# A minibinder for a DNA-binding MarR family transcriptional regulator from Actinomycetes

Target sequence: MSPATSSSPSPRIELPSPLEHRWQALRLFEARVRERLEVALEPHDLTYSEYAALAALHYSDDGGHLRQQFLAESIPINQSSLSRMVDRLERNGLTERYHCADDRRGVYTQITEQGRAKVAEARESYLAALREALAEEPDDGVRAGIVALLNG

Starting binder sequence: PMSDEEFLKAIDEKFSRLVEKLLKFLDENGDKGNPKEVWLGAVEFQVELHFLIEQFERFIRESQ

Modelled complex:
Amino acid sequence: MSPATSSSPSPRIELPSPLEHRWQALRLFEARVRERLEVALEPHDLTYSEYAALAALHYSDDGGHLRQQFLAESIPINQSSLSRMVDRLERNGLTERYHCADDRRGVYTQITEQGRAKVAEARESYLAALREALAEEPDDGVRAGIVALLNG
Amino acid sequence: PMSDEEFLKAIDEKFSRLVEKLLKFLDENGDKGNPKEVWLGAVEFQVELHFLIEQFERFIRESQ
Repeated sequence: MSPATSSSPSPRIELPSPLEHRWQALRLFEARVRERLEVALEPHDLTYSEYAALAALHYSDDGGHLRQQFLAESIPINQSSLSRMVDRLERNGLTERYHCADDRRGVYTQITEQGRAKVAEARESYLAALREALAEEPDDGVRAGIVALLNG
Repeated sequence: PMSDEEFLKAIDEKFSRLVEKLLKFLDENGDKGNPKEVWLGAVEFQVELHFLIEQFERFIRESQ
């Protein structure tokens, strides 16, 4: 047992360091935001990753298509999950893939009219959930940053 | 090599800018903004947040 009471205000050894604390807070915030988005998108038969992919196609390319490799780089999803997601989008008629004659290595994913309709259908639920997640993050340094920006 | 304190400050600044972009999107006066910029703020928030967290993880791994 430590003998000194005079110099014992040191942090508990069980507490994360300030660096680890902020890292954990950011990860928990990301997980909470993602979870809220997944819940809000469920009635629309979409996961977060599916919505993100459709929205990227819908808004960021004038033709509604992206080279599939670039799409994979734009979504925080591992490769096996990406492959299953793209297959599901195609099976549901929300995207279709093709090879561009001028790009021998390129497989392109293009959003369909059904995919655009799905983005429009889910957009309001997505935005509401995102706003709620930001309003409900009250914890530590991440919270302080969010609160400062929300009050501005 | 960045100190922990310097890194935390840089991360807070990047996070604050990311949230600020999102708040521009969430302004219900959306008619004031370019529709593509509004979409980019909303969808990119999650993507950029994820990459910010990866940058943080890399710093921890490489600094320890």

All structures and binding effects described here come from computation, not from measurement.

## Helix 1 near target L127

The first mutant is F25M, in helix 1 of the binder, where the phenylalanine rests against target L127. It is predicted to bind far better than the starting design and becomes the best design so far. M25 has no lasting contact with the target, but binder L23 and F45 now reach target L134. Binder Q46 and H50 lose touch with target L37 and P76, and binder D31 comes near the like-charged target E124. Removing the rigid ring may let the binder settle differently against the target.

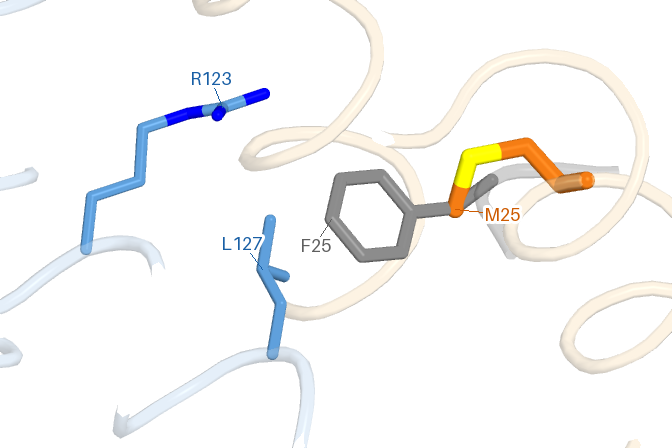
F25M beside target R123 and L127, with the old side chain in gray, the new one in orange and target residues in blue. Only one of the repeated predictions is pictured each time, with dashes for its possible hydrogen bonds; the text goes by what most predictions agree on, which may be fewer bonds.

## The face of helix 2

I53E replaces a helix 2 isoleucine that lies against target L26, R27 and E30. The replacement is predicted to be strongly deleterious and is dropped. The glutamate keeps the same neighbors but puts a negative charge beside target E30, and binder K36 loses its hydrogen bond to the backbone of target Y59. Charge repulsion and the loss of a nonpolar surface are the likely costs.

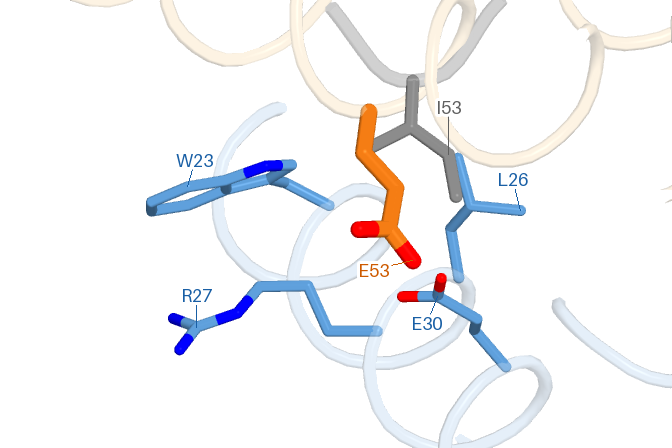
I53E with target W23, L26, R27 and E30.

One turn along, binder F56 touches target L19, R22, W23 and L26. With F56V the design is predicted to bind better, making this the best design so far. The valine touches only target W23, while binder F7 gains a contact with target L19. The aromatic ring may be bulkier than this site comfortably accepts.

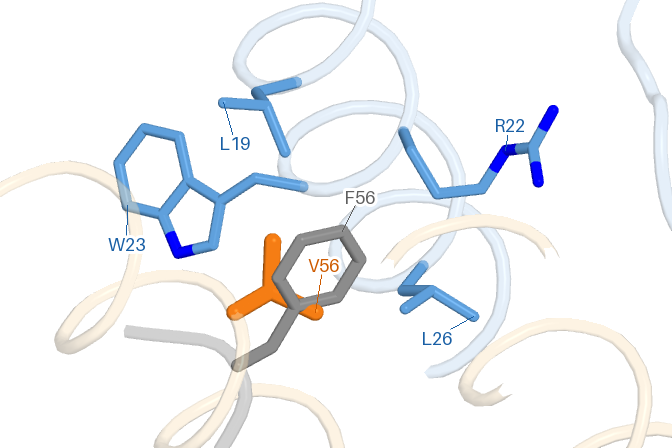
F56V with target L19, R22, W23 and L26.

W39Y changes a tryptophan near the start of helix 2 that sits among target Y51, A52, A55, Y59 and Y126. This mutant is predicted to bind worse, so W39 stays. The tyrosine still meets target Y51, A55 and Y59 and donates a hydrogen bond to the backbone of A52, but it does not reach Y126. That bond probably cannot make up for the broader surface of the indole ring.

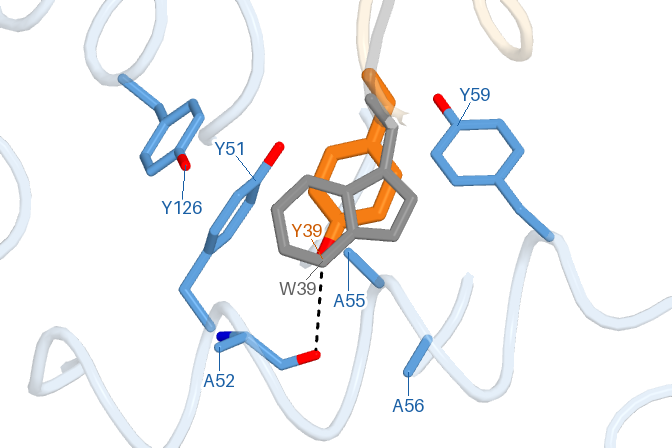
W39Y amid target Y51, A52, A55, A56, Y59 and Y126.

I53M puts an uncharged, flexible chain in place of the isoleucine against target L26, R27 and E30. It is predicted to be deleterious, though less so than I53E, and is not kept. Methionine touches the same residues, so the contacts do not explain the loss. The compact, branched shape of isoleucine may simply fit better.

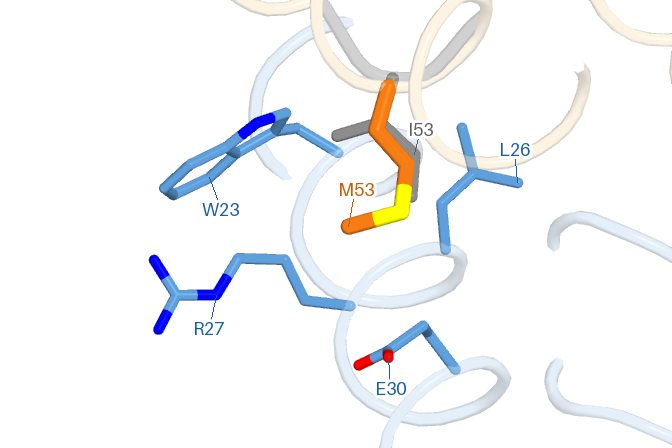
I53M with target W23, L26, R27 and E30.

## The rim of the interface

In F7W+K36Y+L52I+Q64N, binder F7 starts out against target L19. Binder K36 lies along target Y59, hydrogen-bonds to its backbone and forms a salt bridge with D61, while binder L52 and Q64 have no regular partner on the target. The mutant is predicted to bind far worse and is discarded. It has no reliably modelled position on the target, so its contacts are unknown. Tyrosine cannot form the lysine's salt bridge, but the loss cannot be assigned to any one replacement.

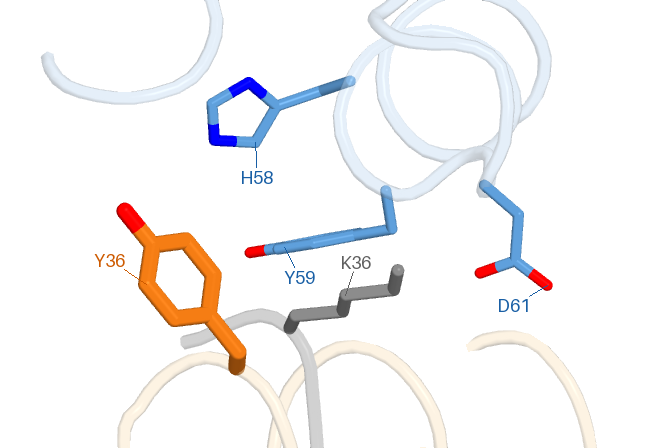
K36Y near target H58, Y59 and D61.

D31H removes an aspartate in the binder's loop that sits close to the like-charged target E124. The effect is predicted to be neutral, and D31 is retained. The histidine only grazes E124. Any repulsion here is probably weak, as is common between charges exposed to water.

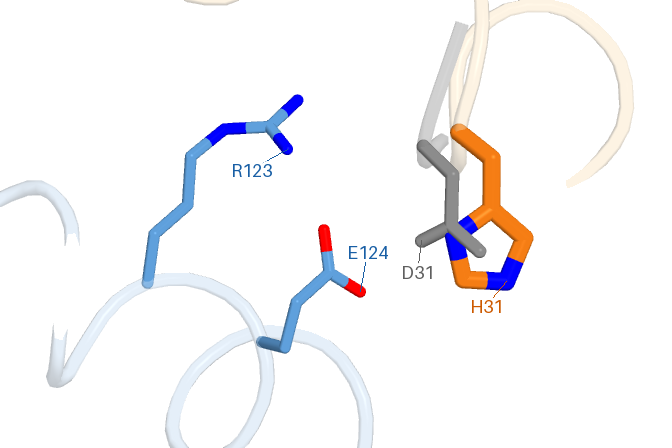
D31H near target R123 and E124.

## Nonpolar contacts of both helices

F45L shrinks a helix 2 side chain that contacts target L134. This replacement is predicted to be deleterious and is left behind. Leucine still touches L134, but the backbone of binder G30 loses a hydrogen bond to target R123, and binder D31 is no longer close to target E124. The smaller side chain may fill the space less well and let the binder shift.

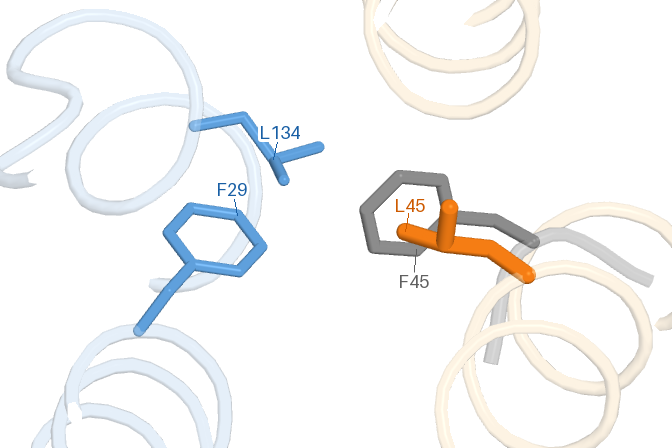
F45L with target F29 and L134.

The next mutant is D4E+F15A+Q46E+S63N. Binder D4 touches target L19, and binder F15 touches target L26, F29 and P138. Binder Q46 lies against target Y48 and hydrogen-bonds to it, while binder S63 has no stable contact. Together the replacements are predicted to be neutral, and none is carried forward.

E4 keeps its contact, N63 makes none, and A15 only brushes target L26. E46 holds on to target Y48 and adds a hydrogen bond to Y126. Elsewhere, binder V19 and L52 reach target F29 and L26, and binder H50 hydrogen-bonds to target E30. These gains may offset the missing ring at position 15, so the result does not show that F15 is dispensable.

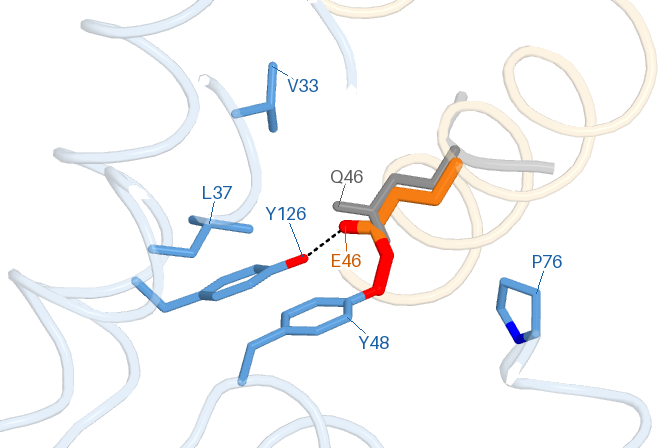
Q46E with target V33, L37, Y48, P76 and Y126.

L8A+F15W+I53L+E57T alters both helices. Binder L8 contacts target P18, L19 and R22, and binder F15 contacts target L26, F29 and P138. Across from them, binder I53 meets target L26, R27 and E30, and binder E57 meets target W23. The combination is predicted to be strongly deleterious and is dropped, with no dependable arrangement of the complex emerging. Reshaping so many side chains around one target helix probably spoils the fit, though their separate effects are unknown.

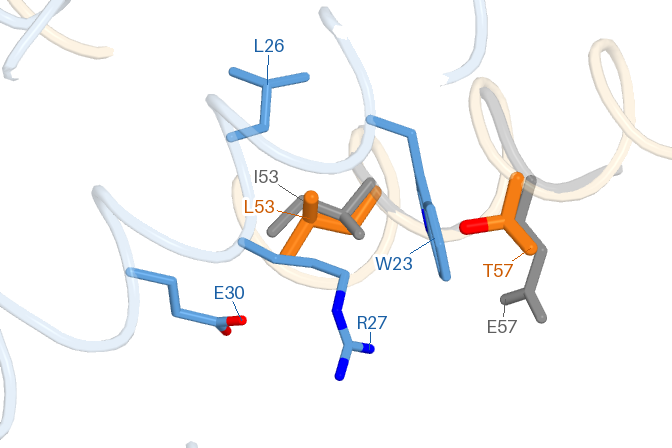
I53L+E57T, overlaid on the earlier design's pose, with target W23, L26, R27 and E30.

## Around target R123 and L134

P35K replaces the proline at the start of helix 2, which touches target Y59 and R123. The mutant is predicted to bind worse, and the proline remains. Lysine finds no consistent partner, binder V19 loses target L134, and the hydrogen bond from the backbone of binder G30 to target R123 disappears. A positive charge is probably unwelcome beside that arginine.

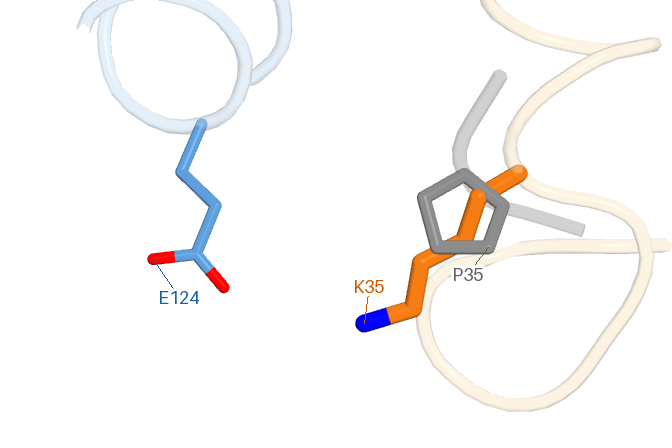
P35K near target E124, with the old binder overlaid on the new pose.

In V19A+F45R+L52A+E57R, binder V19 and F45 both begin against target L134, binder E57 touches target W23, and binder L52 makes no persistent contact. This design is predicted to bind far worse and is set aside. Its placement on the target is too uncertain to give contacts. Trimming nonpolar side chains and putting a charge beside L134 could each do harm, and the binder's own fold may also suffer.

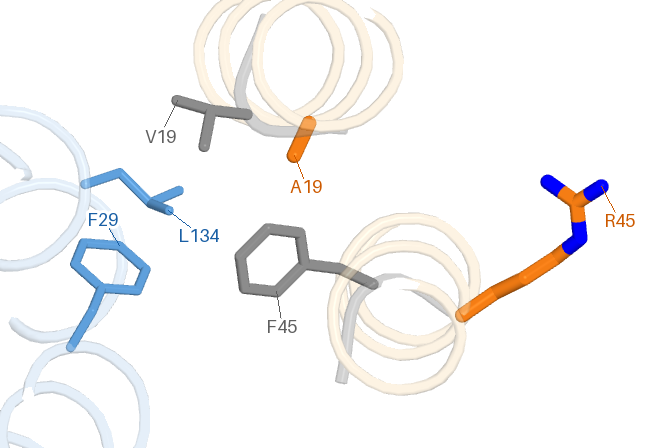
F45R+V19A, superposed on the earlier design's pose, with target F29 and L134.

L22V+D27E+L52Y+F59L involves binder L22, which contacts target L130 and L134, and binder D27, which forms a salt bridge with target R131. Binder F59 touches target L19, and binder L52 has no fixed partner. The set is predicted to be strongly deleterious and is not adopted. No trustworthy binding position is found. The smaller side chains at 22 and 59 may leave gaps, but any of the four replacements could be responsible.

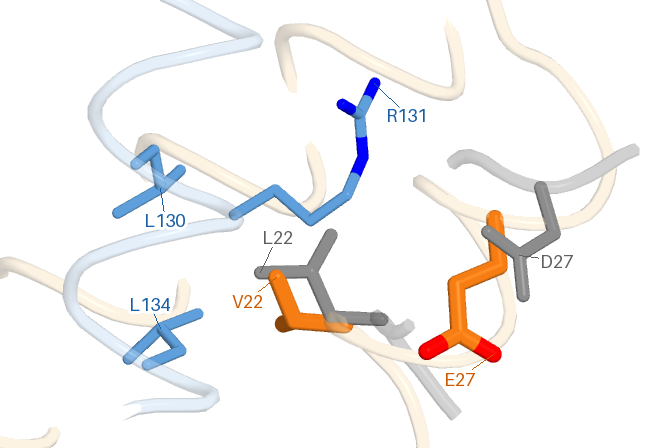
L22V+D27E with target L130, R131 and L134.

## Helix 2 near target Y48 and W23

Q46N shortens the binder glutamine that lies against target Y48 and hydrogen-bonds to it. Although the chemical change is small, the mutant is predicted to bind far worse, and Q46 stays. Asparagine keeps both interactions with Y48. Binder H50 gains a hydrogen bond to target E30, and binder V19 loses target L134. These contacts do not account for so large a drop, though the shorter chain may pull the binder out of position to reach Y48.

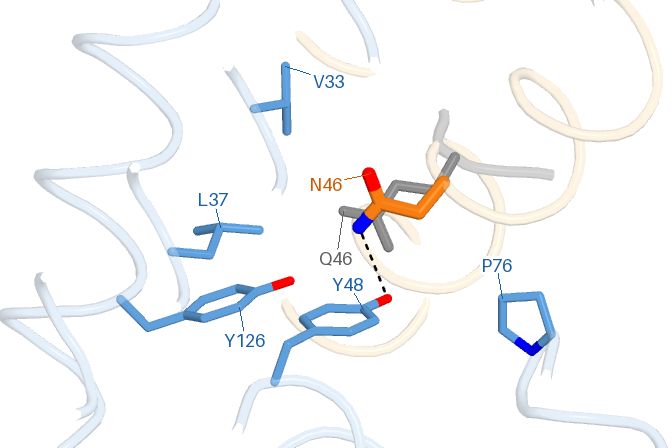
Q46N with target V33, L37, Y48, P76 and Y126.

V56L enlarges the binder valine that touches target W23. It is predicted to be neutral, so valine is kept. Leucine reaches target R22 as well as W23, while binder F7 loses its contact with target L19. Together with F56V, this suggests that the site prefers a modest aliphatic side chain to an aromatic ring.

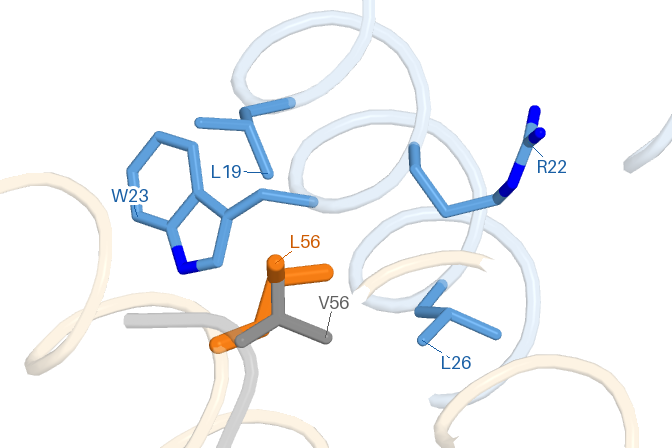
V56L with target L19, R22, W23 and L26.

N29E+V43D+Q46R+I53W changes binder N29 and V43, which have no sustained target contact, along with Q46 at target Y48 and I53 at target L26, R27 and E30. The mutant is predicted to bind far worse and is abandoned. It yields no credible model of the complex. A bulky tryptophan at the sensitive position 53 is a plausible cause, but the three new charges may matter as much.

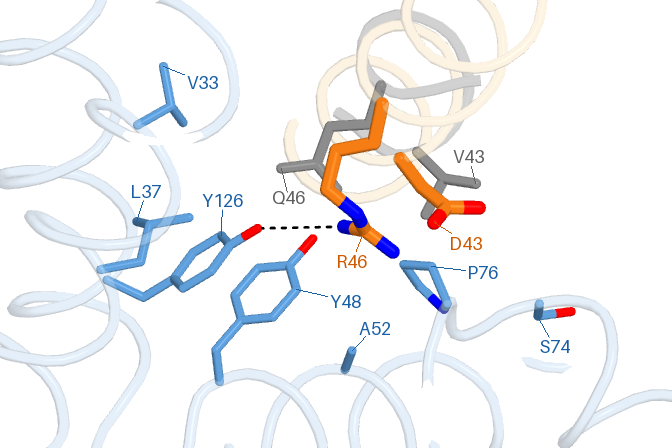
Q46R+V43D with target V33, L37, Y48, A52, S74, P76 and Y126.

In V19I+L23Q+P35E+Q46F, binder V19 and L23 both start against target L134. Binder P35 touches target Y59 and R123, and binder Q46 has its hydrogen bond and contact with target Y48. This combination is predicted to be beneficial and becomes the best design so far.

I19 now meets target F29, and Q23 stays against target L134 while hydrogen-bonding to its backbone. E35 keeps the proline's neighbors and adds a salt bridge to target R123 and a hydrogen bond to Y59, which fits the idea that lysine has the unsuitable charge here. F46 gives up the hydrogen bond but covers target V33, L37 and Y48, a largely nonpolar patch. Binder W39 also gains target A56, while the bond between binder G30 and target R123 is lost. Each replacement may contribute, but none is tested alone.

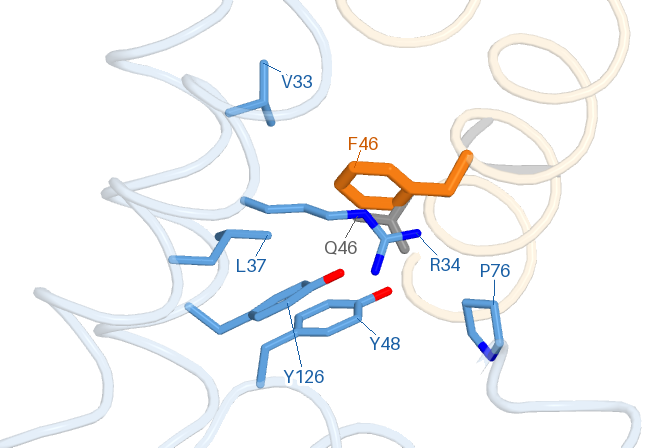
Q46F with target V33, R34, L37, Y48, P76 and Y126.

## The whole interface

The best design overall carries V19I+L23Q+F25M+P35E+Q46F+F56V. It is predicted to bind far better than the starting design, and its interface is modelled with confidence.

Final binder sequence: PMSDEEFLKAIDEKFSRLIEKLQKMLDENGDKGNEKEVWLGAVEFFVELHFLIEQVERFIRESQ

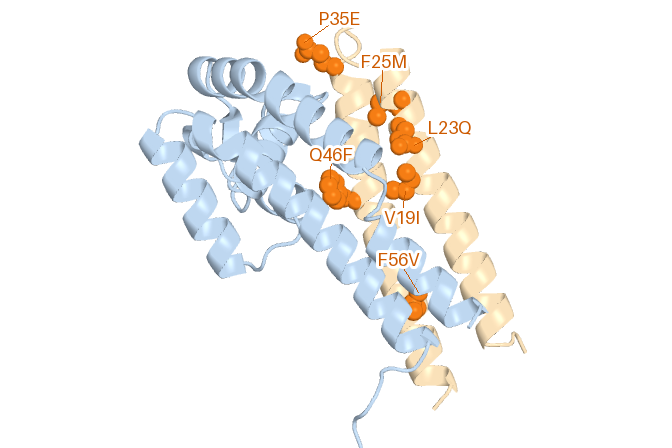
The final complex, with the target in pale blue, the binder in pale orange and side chains that differ from the start as orange spheres.

The predictions favor a mostly nonpolar binding face with closely matched side chains. Single replacements support keeping binder W39 against target Y51, A55 and Y59, binder F45 against target F29 and L134, and binder I53 against target L26, R27 and E30. Bigger is not always preferred: methionine outdoes phenylalanine at binder position 25, and valine or leucine suits position 56 beside target W23.

The modelled interface also rests on binder L8, F15, F59 and I60 along the target's P18 to F29 stretch, and on binder L22 and L26 at target L130, though none of these is varied alone. At the rim, binder D12 and K36 pair with target R22 and D61. Binder I19, Q23, the acidic E35 beside target R123 and the aromatic F46 over target V33, L37 and Y48 are favored as a group.

The predictions argue against a negative charge at binder position 53, lysine at 35, asparagine at 46 and smaller side chains at 39 or 45. Changing several contact residues at once also calls for care, since it often leaves no convincing predicted complex.